# Designing a minibinder against a Streptomyces GntR-type protein

The target was an HTH gntR-type domain-containing protein from Streptomyces.

Target sequence: MSITAIPMHLQEVPTTDGTGTAAPHHNPEATRGRDVSFAERRAVLLHSLRVLLQQYPIGETLPSVRELATQLGQAQRYVGSAMVHLDRLGEVVYSPSGGRNAGRRRLSPQEQHPNDIAFDRAVRHGIESGRHGAGTVLPTAILAVQHGLTLELVPRALRLVIKDKLVAFWEGPHGPGYYVLTVSGRPA

Starting binder: SLLSYFAGIKLSPAQKAAIERVEAYERALKAAEEELWELEEEDEDVDYDNLTDESMIARYLRRNR

Modelled complex:
């Protein structure tokens, strides 16, 4: 594994599709050019940050945002925001432990994000009880709001049930969605 | 929109309202994140080691009341 992260000198992002300017009284829906630029800048930083984080053991407290920012040559506001984004993706987790052990750590591939435990349990119980039968689409939005999750967090919250082949994302009879699989891990 | 995730599922008015509230939360988070990236200097009041989506939104709302 290389510890020489790709430098964050990729400041020249690709040109957008060239339609970043609307009429002088721009439509709020027409802020696409700004979103593309921000998303591209964040993606470049996330790549470098992910490479750096690979140097640290899973489960151990990562360096502070200040230390990570220094190592990357980046502003703390960028790295701090990127760490929040990685938490939402399930790659790191913030642990507000008692005392002075608060911090972030890498999330294990087999570990459920702490905020998703109740959601994961509810999905599994629904499948076991037959409430969510094989071949049906999960009501993930309803389940998410019931467990204090936004809908963007659903892929993170389903990570382990997908890994366990209980659920899969599929374009099935009821459209794209998360479908309950058979015991053998196949769509019905 | 997040409603596209409901592949044929009927929603009660209360469920639809709850989902719309979640969508508004997600829009606020994106705005808060973008504002933080557009700062010219670090905000001395932000504790980046303890930054969460909730604290980013709370900061954003205070600055834009």

All structures and all effects of sequence changes were inferred from computational predictions, not measured.

## E26K, E38I, E40Y and E41I

These replacements were predicted to diminish binding severely, and the starting design remained the incumbent. Binder Glu26 had hydrogen-bonded to the target's Thr150 and the backbone of Leu151 and Glu152, while the other three glutamates only grazed target arginines. Removing four acids may have made the binder less suited to this arginine-rich surface, but the candidate could not be placed reliably enough to tell.

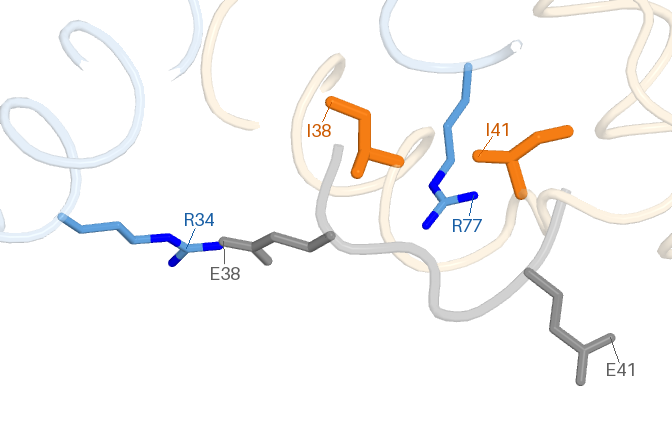
E38I and E41I, overlaid on the earlier pose near target Arg34 and Arg77, with old side chains gray, new ones orange and target residues blue. These views use one predicted model apiece and draw its polar contacts as dashes; the text follows the consensus of the predictions, so the two can differ.

## L29Y and E42D

This pair was predicted to boost binding and became the incumbent. Binder Tyr29 lay against target Arg88, as leucine had, and the shorter Asp42 kept the salt bridge to target Arg77 and the hydrogen bonds to the Gln76 and Arg77 backbone. Binder Glu26 gained a salt bridge to Arg88. That pairing may have helped, although neither replacement could be credited alone.

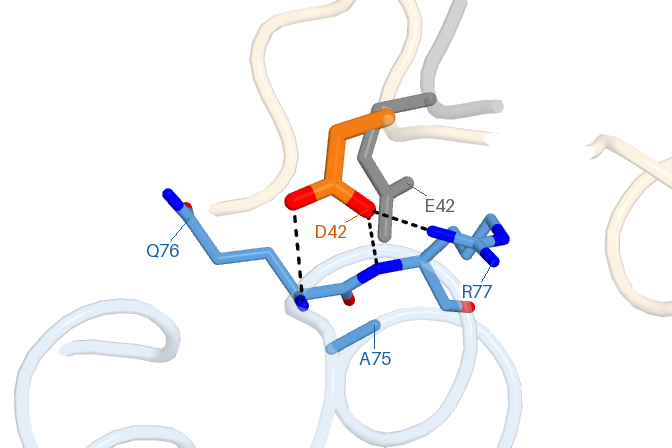
E42D beside target Ala75, Gln76 and Arg77.

## E33F, L39N, D49E and L51I

The combination was predicted to be neutral and was not retained. Binder Phe33 gave up a salt bridge to target Arg42 but packed against Phe38, Arg42 and Ser81. Despite a shift in pose, the three loop replacements preserved their hydrogen bonds to the target, all involving backbone atoms, which may explain their tolerance.

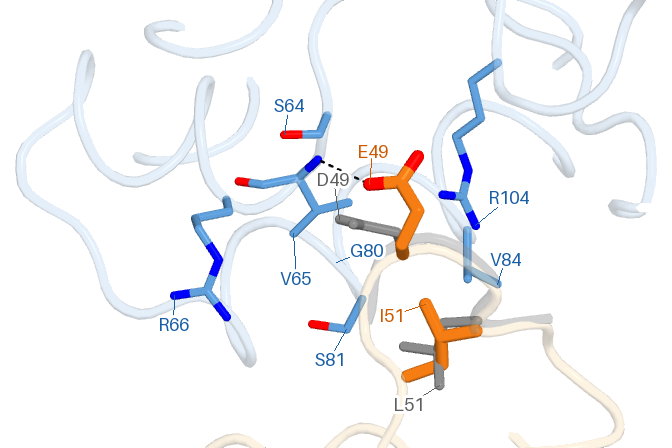
D49E and L51I near target Ser64, Val65, Gly80, Val84 and Arg104.

## A7S, I9L, E33R and E40K

Binding was predicted to be essentially unchanged, so the incumbent stood. Binder Arg33 put a like charge beside target Arg42, again suggesting that the salt bridge there was dispensable. Binder Lys40 kept its backbone hydrogen bond to target Arg77, and positions 7 and 9 made little or no contact.

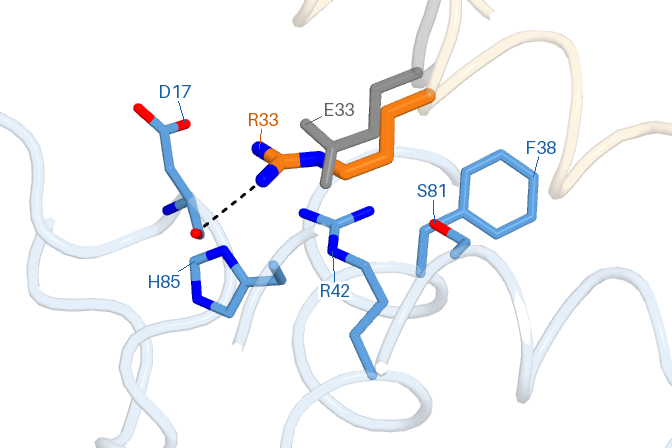
E33R near target Phe38, Arg42, Ser81 and His85.

## Y5L, K10F, Y29Q and D49W

This candidate was expected to be a weaker binder and was discarded. Binder Leu5 lost the tyrosine's contact with target Ala141, and position 10 remained unengaged. Binder Trp49 reached target Ala102 and Gly103 but surrendered the hydrogen bond to the Val65 backbone. Although binder Gln29 still touched target Arg88, the pose moved, Glu26 lost its salt bridge, and Leu2 and Phe6 lost hydrophobic contacts. Any of these losses could have contributed.

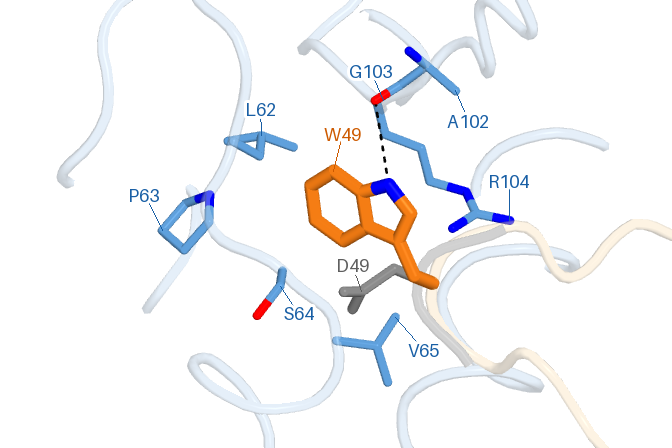
D49W among target Ser64, Val65, Ala102, Gly103 and Arg104.

## K10I and R21M

The predicted effect was neutral, and neither replacement was kept. Neither binder position had held a steady contact. In a shifted pose, Met21 merely brushed the target's N-terminal segment, so the added hydrophobicity apparently found little to bury against.

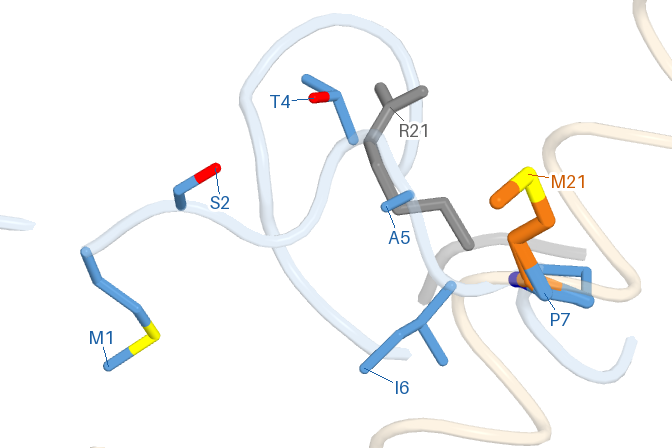
R21M near target Thr4, Ala5 and Ile6.

## Y5W, L11I, A14V and D53L

This candidate was expected to bind about as well as the incumbent, which stayed. Binder Trp5 left target Ala141 and only skimmed Leu151, while positions 11 and 14 stayed clear of the target. Binder Leu53 traded a salt bridge with target Arg88 for packing on it. New contacts from binder Ile9 and Gln15 in the altered pose may have offset the losses.

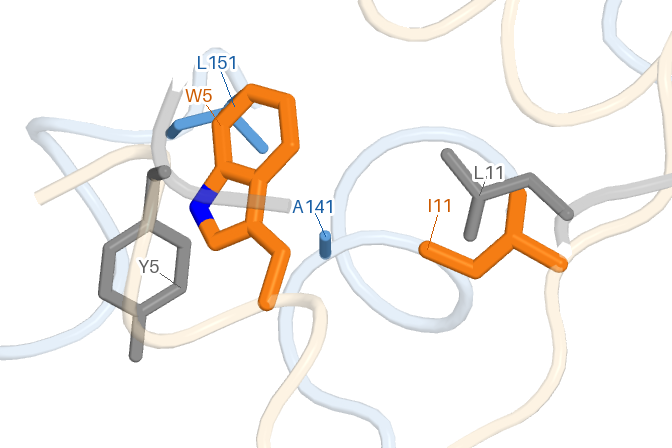
Y5W and L11I near target Ala141 and Leu151, with the old binder overlaid on the new pose.

## Y5W and R21N

These replacements were predicted to be neutral and were dropped. Binder Asn21 made no lasting contact, and Trp5 this time hovered near target Val137, Thr140 and Pro176. Its differing placements suggested that the larger ring had no defined pocket.

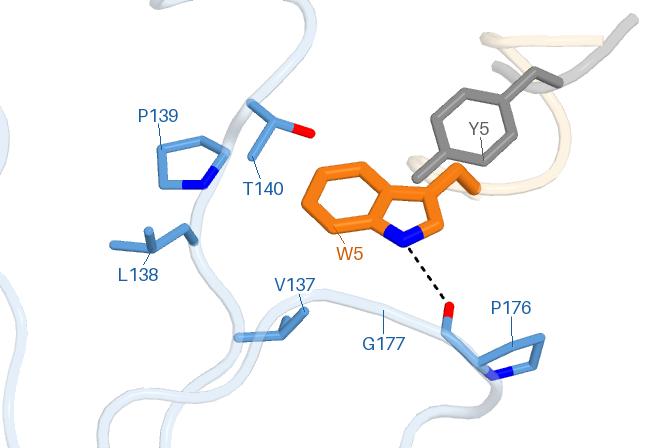
Y5W near target Val137, Thr140 and Pro176, with the old binder overlaid on the new pose.

## A18R, V22L, L36I and D53E

The set was predicted to be beneficial and became the incumbent. Where alanine had only packed on target Val145, binder Arg18 also reached Gln146 and hydrogen-bonded to the backbone of both. Binder Leu22 kept valine's contacts with target Val145, Gly148 and Thr150, and Ile36 settled against Arg77 and Ser81, which leucine had scarcely reached. Binder Glu53 added packing to its salt bridge with target Arg88. With the pose adjusted, binder Leu2 and Tyr5 also gained hydrophobic contacts, so a generally closer fit was a plausible explanation.

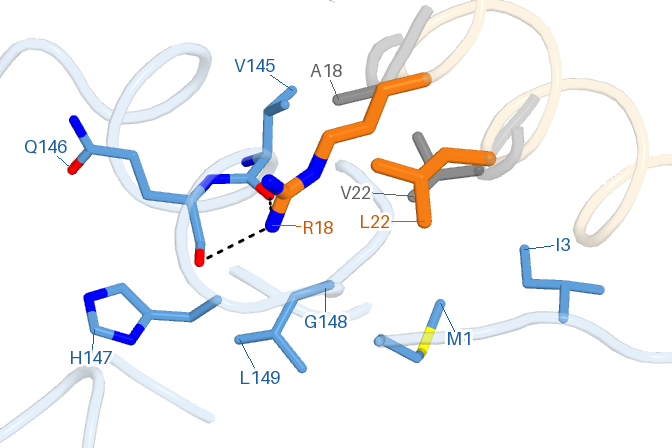
V22L and A18R beside target Val145, Gln146 and Gly148.

## A7K and R59Y

This pair was predicted to leave binding much the same and was not adopted. Neither binder position engaged the target steadily before or after, and the contact changes elsewhere apparently mattered little.

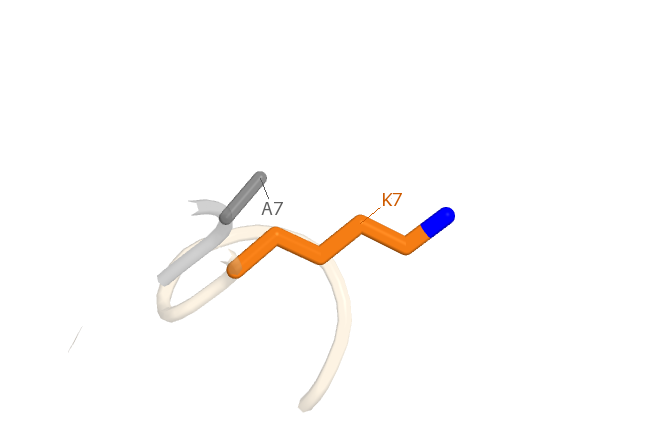
A7K, with no target residue close enough to be drawn.

## E23D and W37A

The replacements were predicted to be neutral, leaving the incumbent in place. Binder position 23 had no regular partner in either form. Binder Trp37, however, had packed against target Phe38, Arg41, Arg42, Leu45 and Tyr78, and alanine retained only Phe38. The contacts did not explain why so large a loss was tolerated.

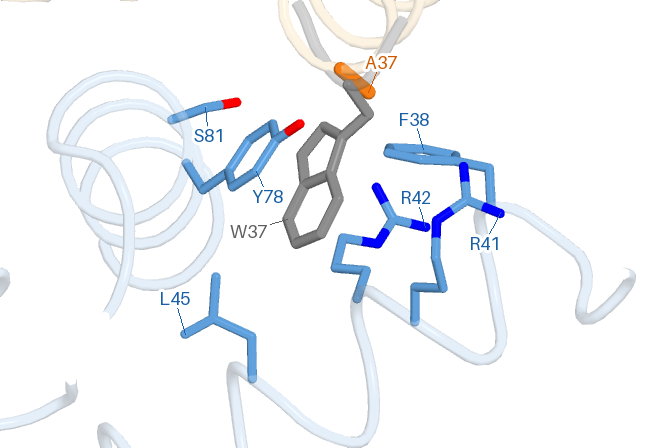
W37A facing target Phe38, Arg41, Arg42, Leu45 and Tyr78.

## S4R and F6L

No appreciable change in binding was predicted, and both were set aside. Binder position 4 stayed out of the interface, while Leu6 lost phenylalanine's packing on target Ala141, Ile142 and Val145. Binder Ile9 moved onto Ile142, perhaps compensating in part.

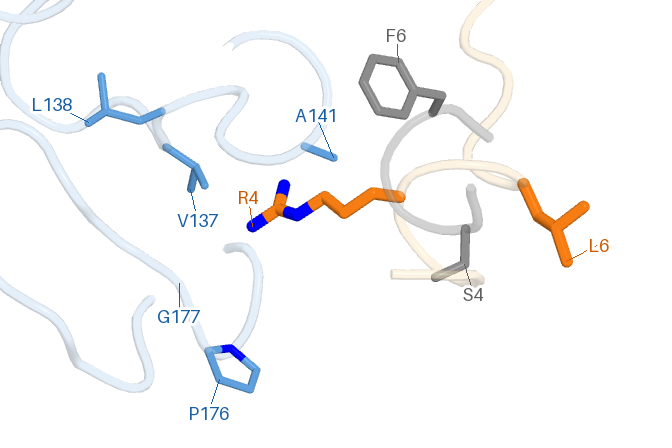
F6L and S4R near target Val137, Leu138 and Ala141, with the old binder overlaid on the new pose.

## R18A, I19A, R27E and E33A

This candidate was expected to be neither a stronger nor a weaker binder, and the incumbent was kept. Binder Ala18 and Ala19 barely reached target Val145, Ala33 lost the salt bridge to target Arg42, and position 27 remained free. Arg18's hydrogen bonds therefore seemed unlikely to account for the earlier gain by themselves.

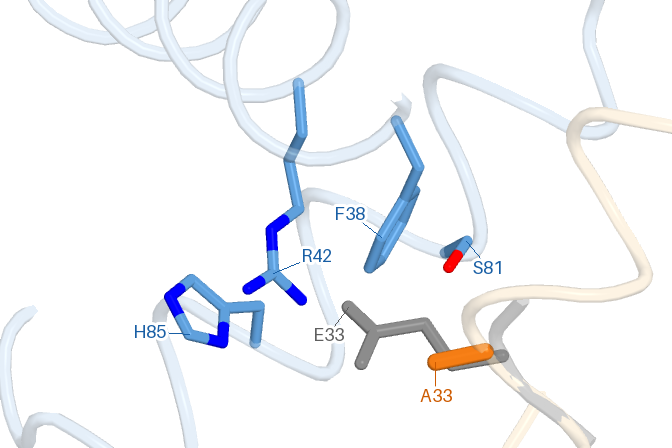
E33A near target Phe38, Arg42, Ser81 and His85.

## I36Q, L39D, D42Q and N50D

Together these were predicted to be deleterious and were rejected. Binder Gln36 exchanged packing for a hydrogen bond to the target's Arg77 backbone, but Asp39 barely met that arginine, and uncharged Gln42 lost every steady contact, including the salt bridge. Binder Asp50 also lost the hydrogen bond to target Tyr94. Loosening of the binder's loop was a likely cause, though no single replacement could be blamed.

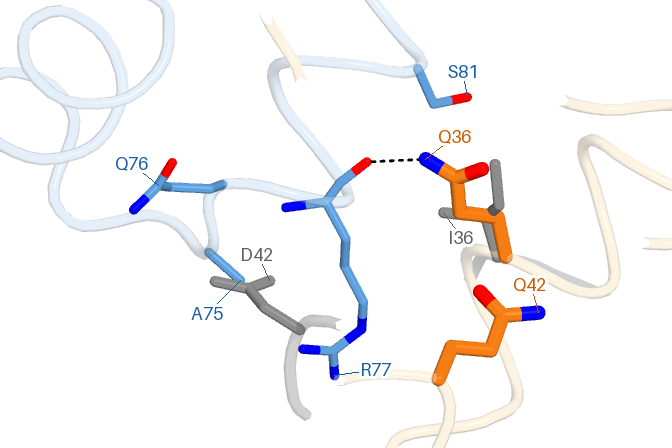
I36Q and D42Q around target Gln76, Arg77 and Ser81.

## Y29D and E33Y

The pair was predicted to diminish binding and was not carried forward. Binder Asp29 formed a salt bridge with target Arg88, but Glu26 lost both its own bridge to that residue and its hydrogen bond to target Thr150. The binder's Lys30 also parted from target Glu152. Binder Tyr33 packed on target Arg42, Ser81 and His85 without glutamate's salt bridge. Since position 33 had tolerated varied side chains, suspicion fell more on Asp29, which may have competed with Glu26.

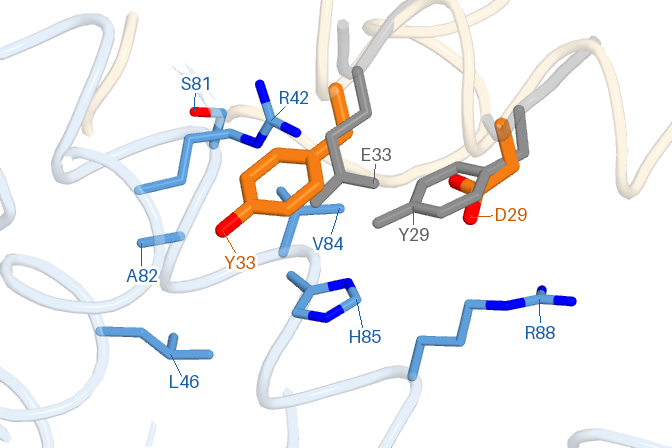
E33Y and Y29D near target Arg42, Ser81, His85 and Arg88.

## F6L, E26M, W37R and L51I

This candidate was expected to be a weaker binder, so the incumbent held. Binder Met26 touched target Arg88 and Thr150 but lacked glutamate's salt bridge and hydrogen bond. Binder Arg37 kept only target Phe38 and brought positive charge toward Arg41 and Arg42, while Leu6 and Ile51 each lost some packing. F6L and L51I had appeared in neutral candidates, making E26M and W37R the likelier causes.

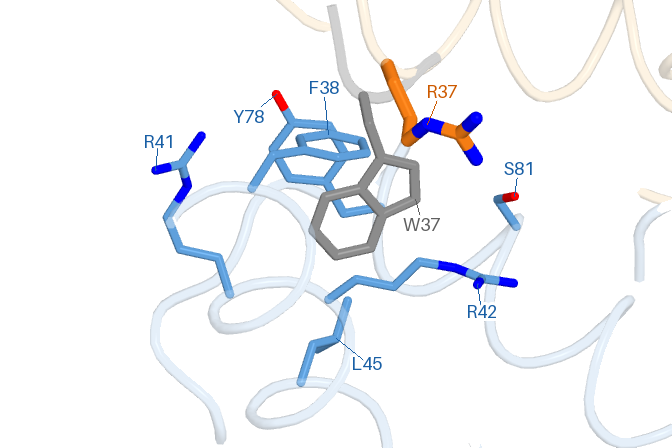
W37R facing target Phe38, Arg41, Arg42 and Tyr78.

## E53P and I57V

These were predicted to be neutral and were not kept. Binder Pro53 packed on target Val84 instead of pairing with Arg88, and position 57 had no steady contact either way. The salt bridge from position 53 again appeared optional.

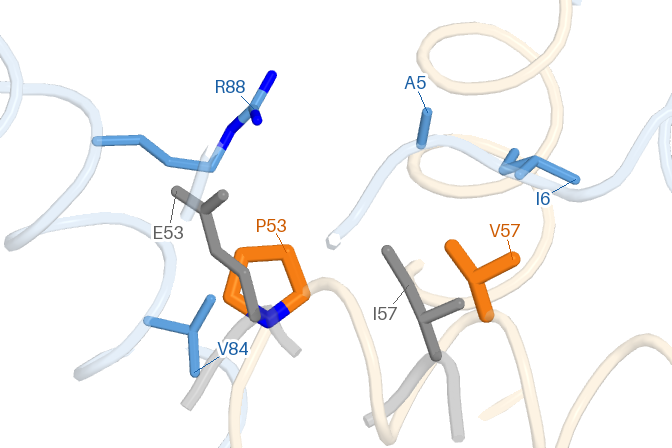
E53P and I57V near target Val84 and Arg88.

## The final design

The best design overall carried A18R, V22L, L29Y, L36I, E42D and D53E. It had a confidently modelled interface and was expected to be a stronger binder than the starting sequence.

Final binder: SLLSYFAGIKLSPAQKARIERLEAYERAYKAAEEEIWELEEDDEDVDYDNLTEESMIARYLRRNR

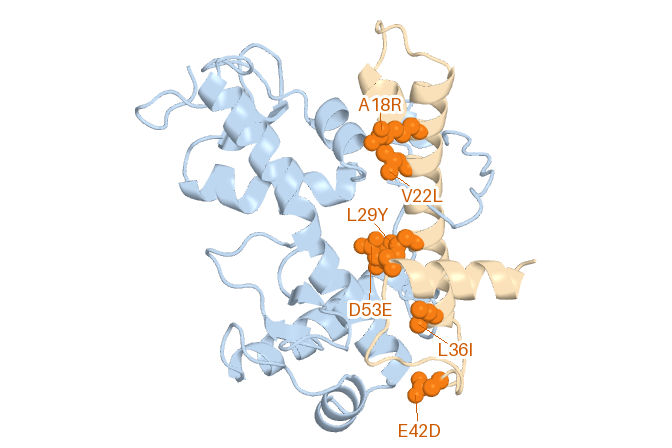
The final complex, with the target pale blue, the binder pale orange and side chains that differ from the start as orange spheres.

## What the target wants from a binder

The predictions favored an acid at binder position 26, placed to meet target Arg88 and Thr150, with tyrosine beside it at 29. They also favored a loop holding target Gln76 and Arg77 through Asp42 and backbone hydrogen bonds, and reaching Val65 and Tyr94 through Asp49 and Asn50. Aliphatic side chains at binder positions 22 and 36 suited the surfaces around target Val145 and Ser81. Because replacements always came in groups, these assignments remained inferences.

Binder positions 6, 18, 33 and 53 tolerated the loss of contacts, as did 37 when reduced to alanine, and changes away from the interface offered no evident gain. The predictions argued against removing the acids at 26 or 42, placing glutamine or aspartate at 29, and stripping several acids at once. More tentatively, they disfavored tryptophan at 49 and arginine at 37.